Engineer: This site on 5-formyltetrahydrofolate cyclo-ligase from Bacillaceae combines greasy helical side chains, a short stretch of strand and several lysines. How does a nanobody cover the hydrophobic parts while satisfying the polar groups around them?

The target sequence is: MIGMYKDTFRVLSKRILKHIPKQEKKQYAEEITTQLLLSEWWVRAEVIAITVAREIELDTMPIIEKAWKQDKTVVIPKCYPDEDNTMRFYQFTNKNELENVFLDLYEPKEDPKKLVSSQDIDLIIVPGLLFDYQGYRIGYGGGYYDRFLTSYNQDKISIAMELQLVKHVPHEVFDLPVDAVITEKNIYKNPDI

The starting nanobody is: QVQLQESGGGLVQAGSSLRLACAATGSTSRIYFMGWYRQAPGKQRGMVAIINVDGIILYADSVKGRFTISRDNAKNTVYLQMNSLKPEDTATYYCHAKRRDERGFIIRLTDYWGQGTQVTVSS

Predicted starting complex, target first:
């Protein structure tokens, strides 16, 4: 039952996100990036985990580029569906390290020398399609982040446009919320932390 | 409410300097950051420099090393010292403030904008 509600929310949220004018989404991304870069989460983090955004998502390359200019370490995920839907994070230092895995999805080329342990990540920026005021989210459906976050004990936040916030996201006992969601209008802190 | 008043714009030649000032009045105690954005004709408004209450400063890459933002907390005023001006710095410069109001677990962020001051840099 919860799985059917989540699938419906995914379809609807993807449809909504596709209809946002590109210039408007770029402006939101710039505003949200400013909020993130001025936050204590960002300032104190030296190793940052973040995705290379898909087309419907807020662009993350400006965030990644700023991290590089500030001499922060950026790590990006590679998903392993054949290994129980696990993720590993690899240091990302330039765009030549990317490979196109599926449609508009980019992941790092696998390089064992660049692998970074979850314990070494100071801040993870968790992606999603919808978020609620407690920090629960609807993702793309693989459960990769909920699985990863089980053993991740450092800072975890999300960025989103305000229109991606709903009052309540259906979630199960094993779904893990983020600590906060930053939008262009608000910062929503998880009240249970 | 917060009101923002800019001053210091003008017409100058390339290589010159200008100093912009922006004074905030009204409900200023909760201002989280202040700074400067600019908009050239046909372009979107973009961040130039901002400074927050903790002293964290962000610059646009195009102005880093040439512009310096500073804040006088007693006067709730920010300054933008613009050195080595180039024709591409020509724009309307807007003072911006972000007010932060915490109500339980929600931090509301409110934008305030000045009227803008023109900076024109001739070759």

Analyst: Every structure and effect on binding here is computed, not measured. Numbering is sequential along each chain, with no antibody scheme. In the starting model, the binder's CDR3 pairs backbone to backbone with target K185, I187 and K189. CDR1 and CDR2 cover a helical patch around target L38, and framework D61 forms salt bridges with target K66 and K69. This design is the running best until a mutant beats it.

Engineer: What does the swap I107K in CDR3 do?

Analyst: It is predicted to destabilize the complex severely. Binder I107 hydrogen-bonds to target I187 through the backbone and packs against I187 and K189. The mutant has no reliable pose, so its contacts are unknown. Lysine probably suits this spot poorly because it brings positive charge to a hydrophobic contact beside another lysine.

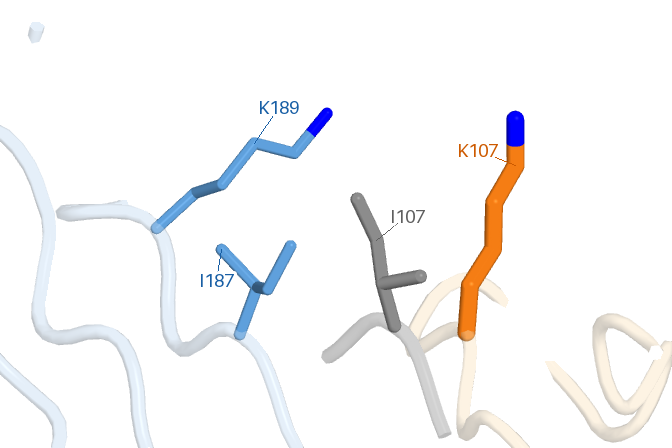
I107K laid onto the earlier pose near target I187 and K189, with the old side chain gray, the new one orange and target residues blue. Each close-up shows one of several predicted models, with close polar atoms joined by dashes; the description keeps to bonds found in a majority of the models.

Engineer: And Y59F in CDR2?

Analyst: Predicted stability is essentially unchanged. Binder residue 59 bonds to target K66 through its backbone, which phenylalanine does equally well, so the hydroxyl appears dispensable. The running best keeps tyrosine.

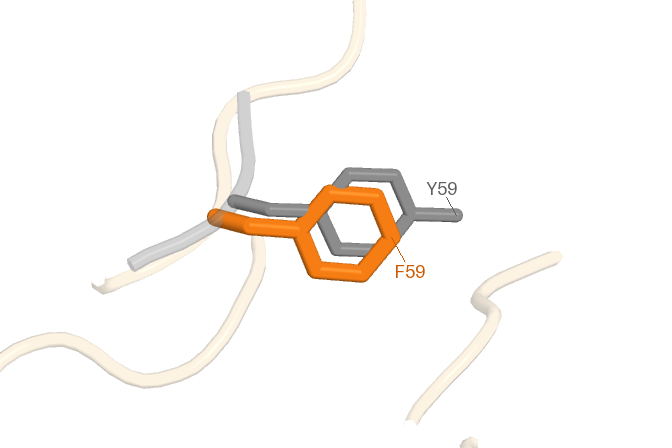
Y59F, with no target residue near enough to be drawn.

Engineer: How about E102Y with I107L, both in CDR3?

Analyst: The pair is predicted to destabilize the complex greatly, leaving no trustworthy pose. Tyrosine cannot make the salt bridge from binder E102 to target K189, and leucine reshapes the side chain resting on I187 and K189. This mutant alone cannot separate those effects.

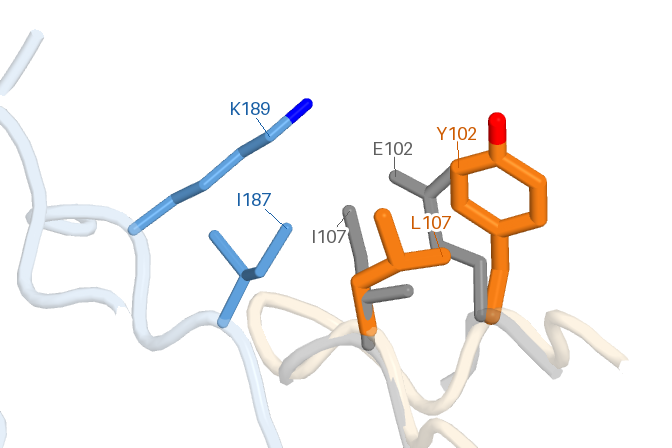
I107L and E102Y with target I187 and K189.

Engineer: What about I107L by itself?

Analyst: The prediction is neutral, so isoleucine stays. Leucine preserves the backbone bond to target I187 and the packing on I187 and K189. That points to E102Y, alone or in combination, as the previous mutant's problem, plausibly through the lost salt bridge.

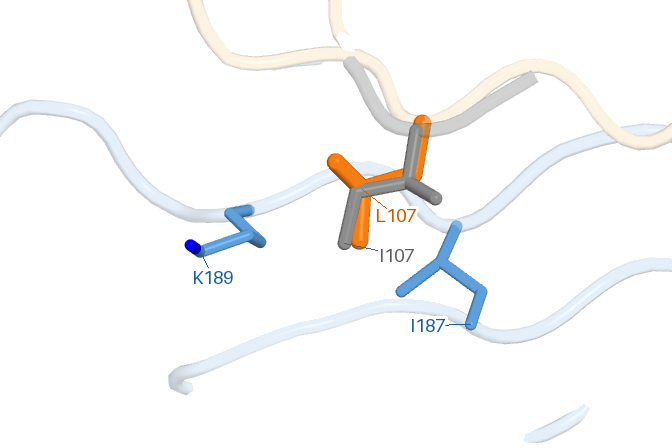
I107L with target I187 and K189.

Engineer: Next come N52I, L58F and Y59R in CDR2, with L109P in CDR3.

Analyst: Heavy destabilization is predicted, with no dependable pose. In the running best, binder N52 grazes target L38, L58 packs on L37 and L38, and Y59 bonds to K66. Binder L109 lies against target Q35, K185, N186 and I187, with a backbone bond to K185. Proline lacks an amide hydrogen and could disrupt that pairing, while arginine adds charge near a lysine, but neither swap is isolated.

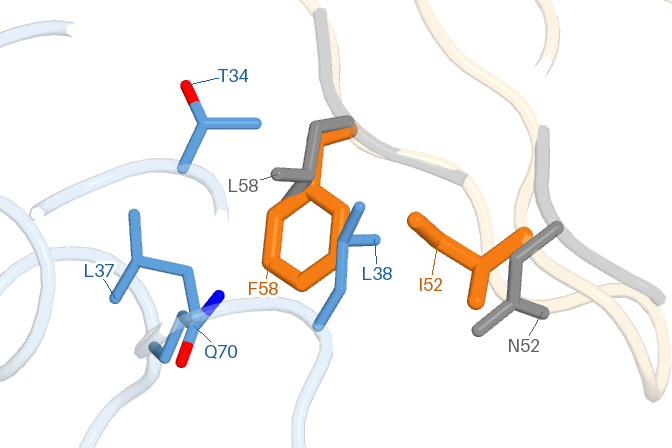
L58F and N52I laid onto the earlier pose, with target T34, L37, L38 and Q70.

Engineer: What happens with E102Y and I106S in CDR3?

Analyst: These are predicted to destabilize the complex sharply, and the placement becomes uncertain. The acid that pairs with target K189 is gone again, and serine offers little to replace binder I106's packing on target N186 and Y188. Either loss could contribute.

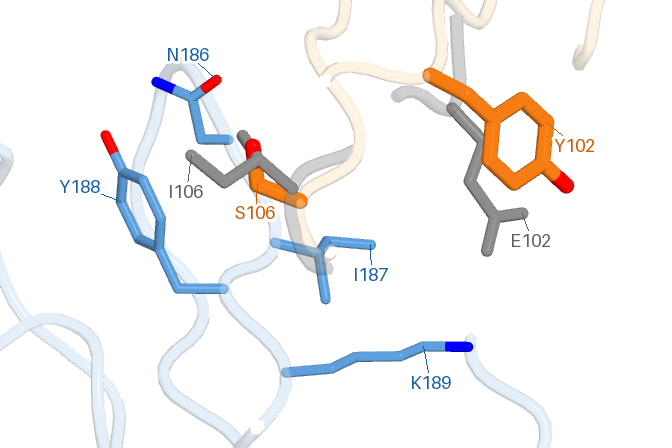
I106S and E102Y with target N186, I187, Y188 and K189.

Engineer: Suppose CDR3 takes K98E, F105Y, I106L and I107V.

Analyst: That mutant is predicted to be far less stable, without a credible pose. Binder K98 only brushes target Q35 and E184, but glutamate there might repel E184. The other swaps alter consecutive side chains lying along target N186 to P191, where small shape changes could add up. The cause remains unresolved.

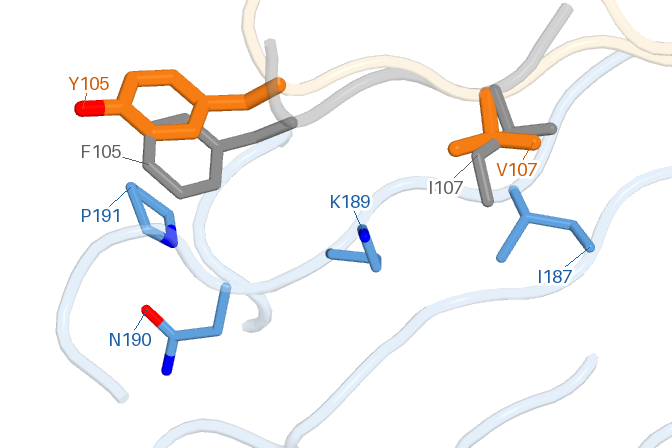
F105Y and I107V laid onto the earlier pose, with target I187, K189, N190 and P191.

Engineer: And F105Y with L109F, in the same loop?

Analyst: They are predicted to destabilize the complex, though less drastically. Binder Y105 retains the backbone bond to target K189 and the packing on P191, and also packs on K189. F109 keeps all of leucine's partners. Framework Q44 loses its hydrogen bond to target Q23, but the local contacts don't explain the decline.

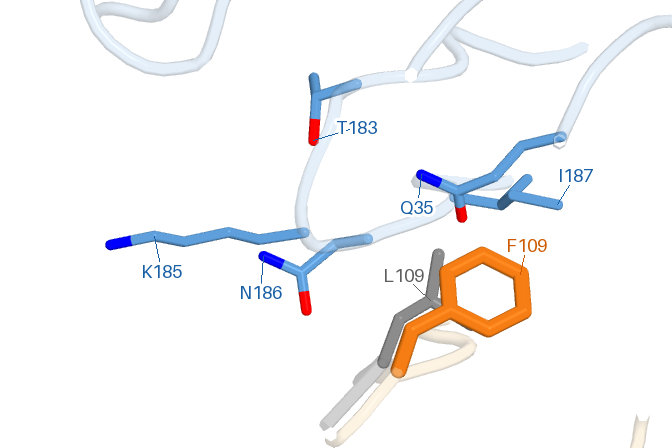
L109F with target Q35, T183, K185, N186 and I187.

Engineer: What does F33N do in CDR1?

Analyst: It is predicted to stabilize the complex and becomes the running best. Binder F33 packs on target T34 and L38, whereas asparagine keeps only L38. Meanwhile, binder K98 now packs on target Q35. A smaller, polar side chain may fit better beside that glutamine and let its neighbors settle.

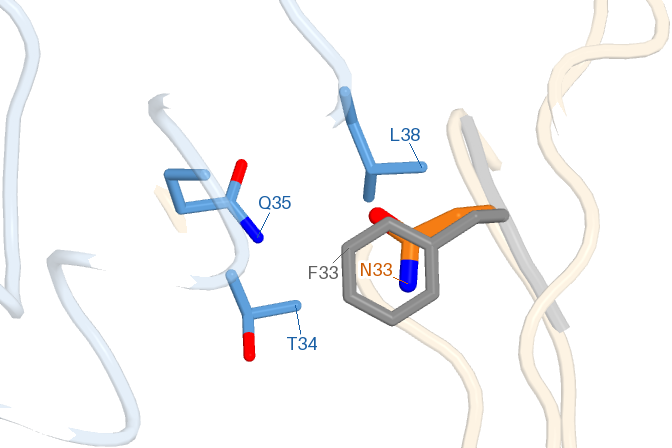
F33N with target T34, Q35 and L38.

Engineer: Now take Y32N in CDR1, V53I and I56T in CDR2, and R100F in CDR3.

Analyst: Together they stabilize the predicted complex, and all are carried forward. Binder F100 packs on target Q35, which arginine hardly reaches. Residue 32 gives up its hydrogen bond to the target L38 backbone, T56 keeps L38 but loses V43, and residue 53 has no lasting contact either way.

Binder N33 and N52 also stop packing on L38, and binder D54 no longer sits close to the like-charged target E40. Less repulsion and the new packing may outweigh the losses, but no single swap can take the credit.

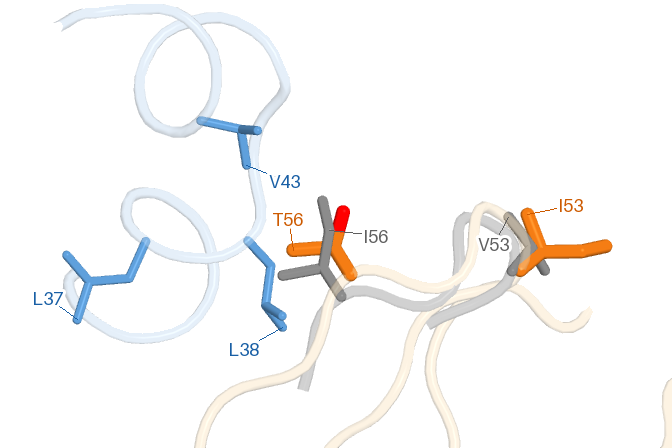
I56T and V53I with target L37, L38 and V43.

Engineer: How does L58F in CDR2 fare with F100G, I106L and I107P in CDR3?

Analyst: The prediction is a large destabilization, with no convincing pose. Binder L58 packs on target T34, L37 and L38, where a ring might crowd. Glycine removes the side chain against Q35, and leucine reshapes the contact with N186 and Y188. Proline at 107 probably disturbs backbone pairing with target I187, though the blame may be shared.

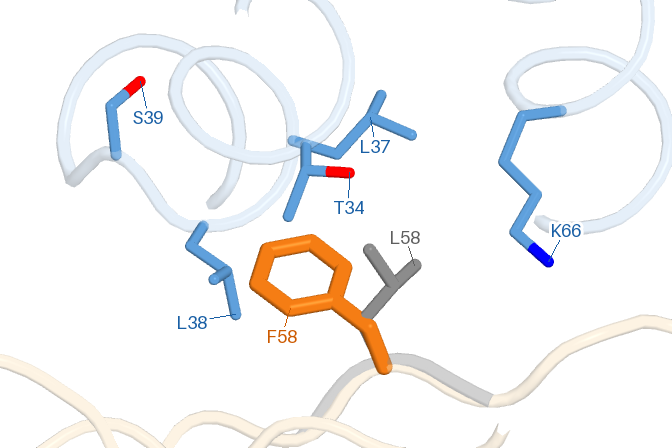
L58F laid onto the earlier pose, with target T34, L37, L38, S39 and K66.

Engineer: What of K98T and F105G in CDR3?

Analyst: They are predicted to destabilize the complex markedly, and no pose is well supported. Binder K98 now just skims target Q35, while F105 packs on K189 and P191 and bonds to the K189 backbone. Glycine removes the ring and loosens the chain, making it the likelier cause, though it is not tested alone.

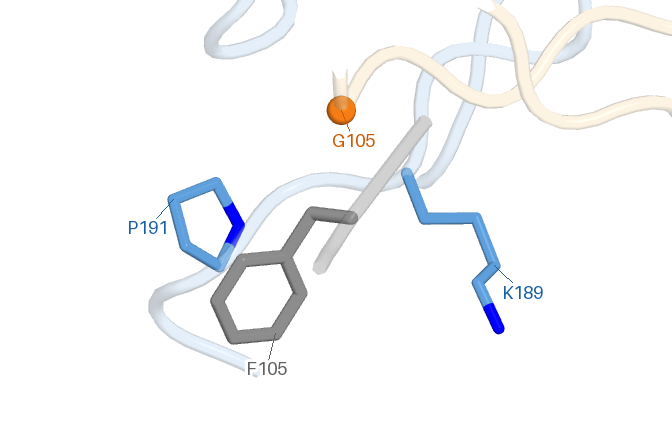
F105G laid onto the earlier pose, with target K189 and P191.

Engineer: And N52W in CDR2 with I106Y in CDR3?

Analyst: A much less stable complex is predicted, with its arrangement unclear. In the running best, binder N52 hydrogen-bonds to the backbone of target L38, and I106 packs on N186 and Y188. Both become bulky aromatics, which may not fit these spaces.

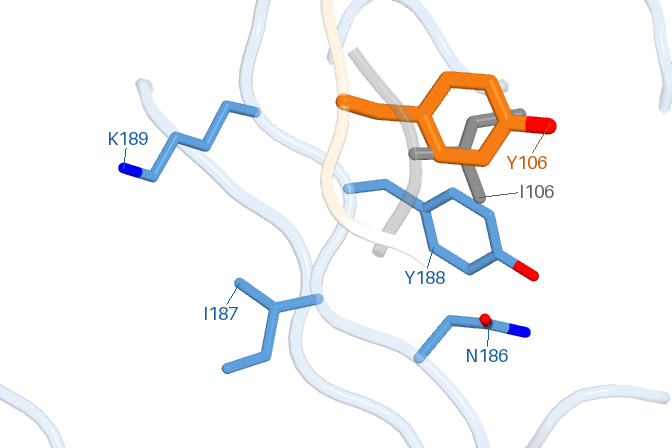
I106Y with target N186, I187, Y188 and K189.

Engineer: What about L58T with Y59F in CDR2?

Analyst: This mutant is predicted to destabilize the complex strongly. Binder T58 retains target L38 but loses T34 and L37. F59 keeps the backbone bond to K66, and framework Q44 gains packing on target Q23. Since Y59F alone is neutral in the starting design, the likely cause is that threonine is too short and polar to cover the helical patch.

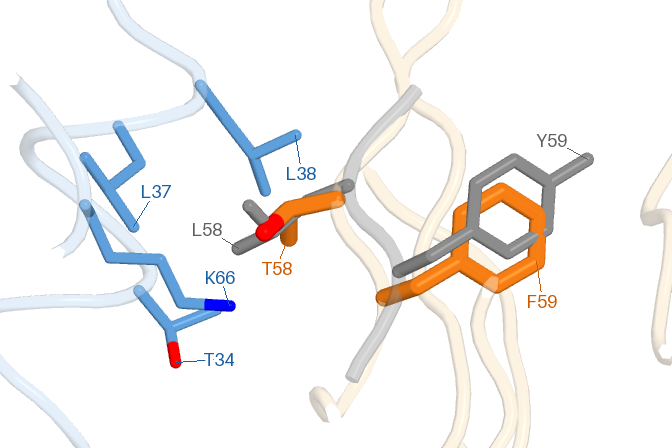
L58T and Y59F with target T34, L37, L38 and K66.

Engineer: Then N33D in CDR1 with D54A in CDR2?

Analyst: The pair is predicted to stabilize the complex and gives a new running best. Binder residue 33 hydrogen-bonds to target Q35 before and after, and residue 54 has no persistent contact in either form. The contacts therefore leave the gain unexplained. Aspartate may accept the bond more strongly, or alanine may remove lingering repulsion from target E40.

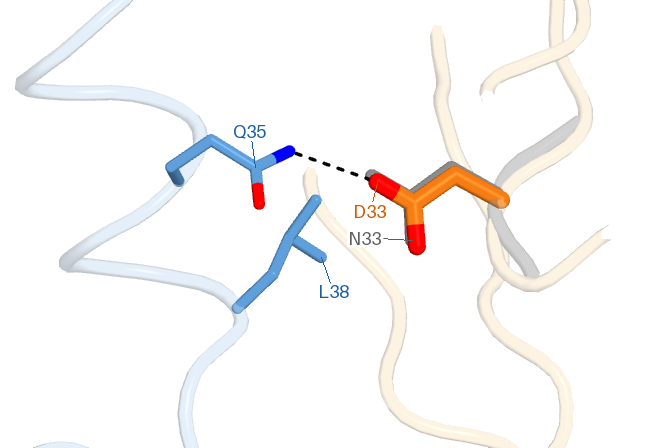
N33D with target Q35 and L38.

Engineer: What do N52F in CDR2 and F100Y in CDR3 do?

Analyst: They are predicted to destabilize the complex substantially, and the binder shifts. F52 trades the hydrogen bond to target L38's backbone for packing on S39, E40 and V43. Binder residue 100 goes from grazing Q35 and I187 to packing on K189.

Binder M47 picks up target L38, and T56 moves from L38 to bond with and pack on E40. However, D33 loses its bond to Q35 and L58 loses T34. The ring at 52 may force this rearrangement, although F100Y could contribute, and the new contacts apparently fail to compensate.

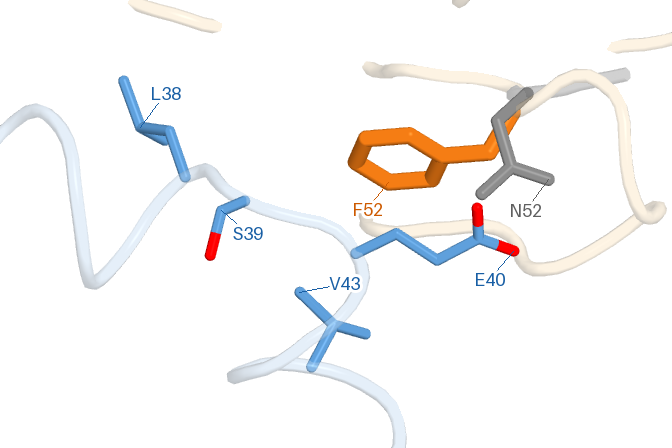
N52F with target L38, S39, E40 and V43, the old binder laid onto the new pose.

Engineer: Which design is best overall?

Analyst: The one carrying Y32N, F33D, V53I, D54A, I56T and R100F. It is predicted to form a far more stable complex than the start, with a confidently modelled interface.

Its sequence is: QVQLQESGGGLVQAGSSLRLACAATGSTSRINDMGWYRQAPGKQRGMVAIINIAGTILYADSVKGRFTISRDNAKNTVYLQMNSLKPEDTATYYCHAKRFDERGFIIRLTDYWGQGTQVTVSS

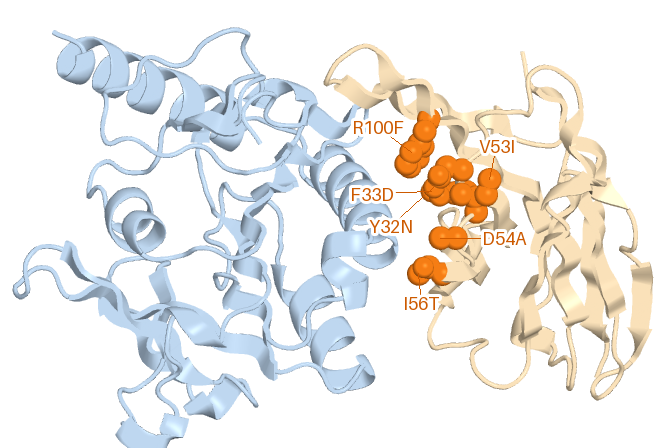
The whole final complex, with the target pale blue, the binder pale orange and side chains that differ from the start as orange spheres.

Engineer: So what does this target want from a binder?

Analyst: The predictions favor a CDR3 that pairs with target K185, I187 and K189 through binder L109, I107 and F105. They favor keeping a ring at 105, isoleucine at 106, isoleucine or leucine at 107, leucine at 109, and an acid at 102 facing K189.

On the helical side, they favor leucine at 58 across target T34, L37 and L38, supported by binder I50 on L38 and T56 on L38 and V43. Small polar residues suit 52 and 33, bonding to the L38 backbone and Q35 respectively. Binder D61 supplies the acid for K66 and K69, while 59 works through its backbone and tolerates tyrosine or phenylalanine.

They disfavor lysine at 107 and, on evidence from combined swaps only, proline or glycine in the paired stretch, large rings at 52 or 106, threonine at 58, and losing the acid at 102.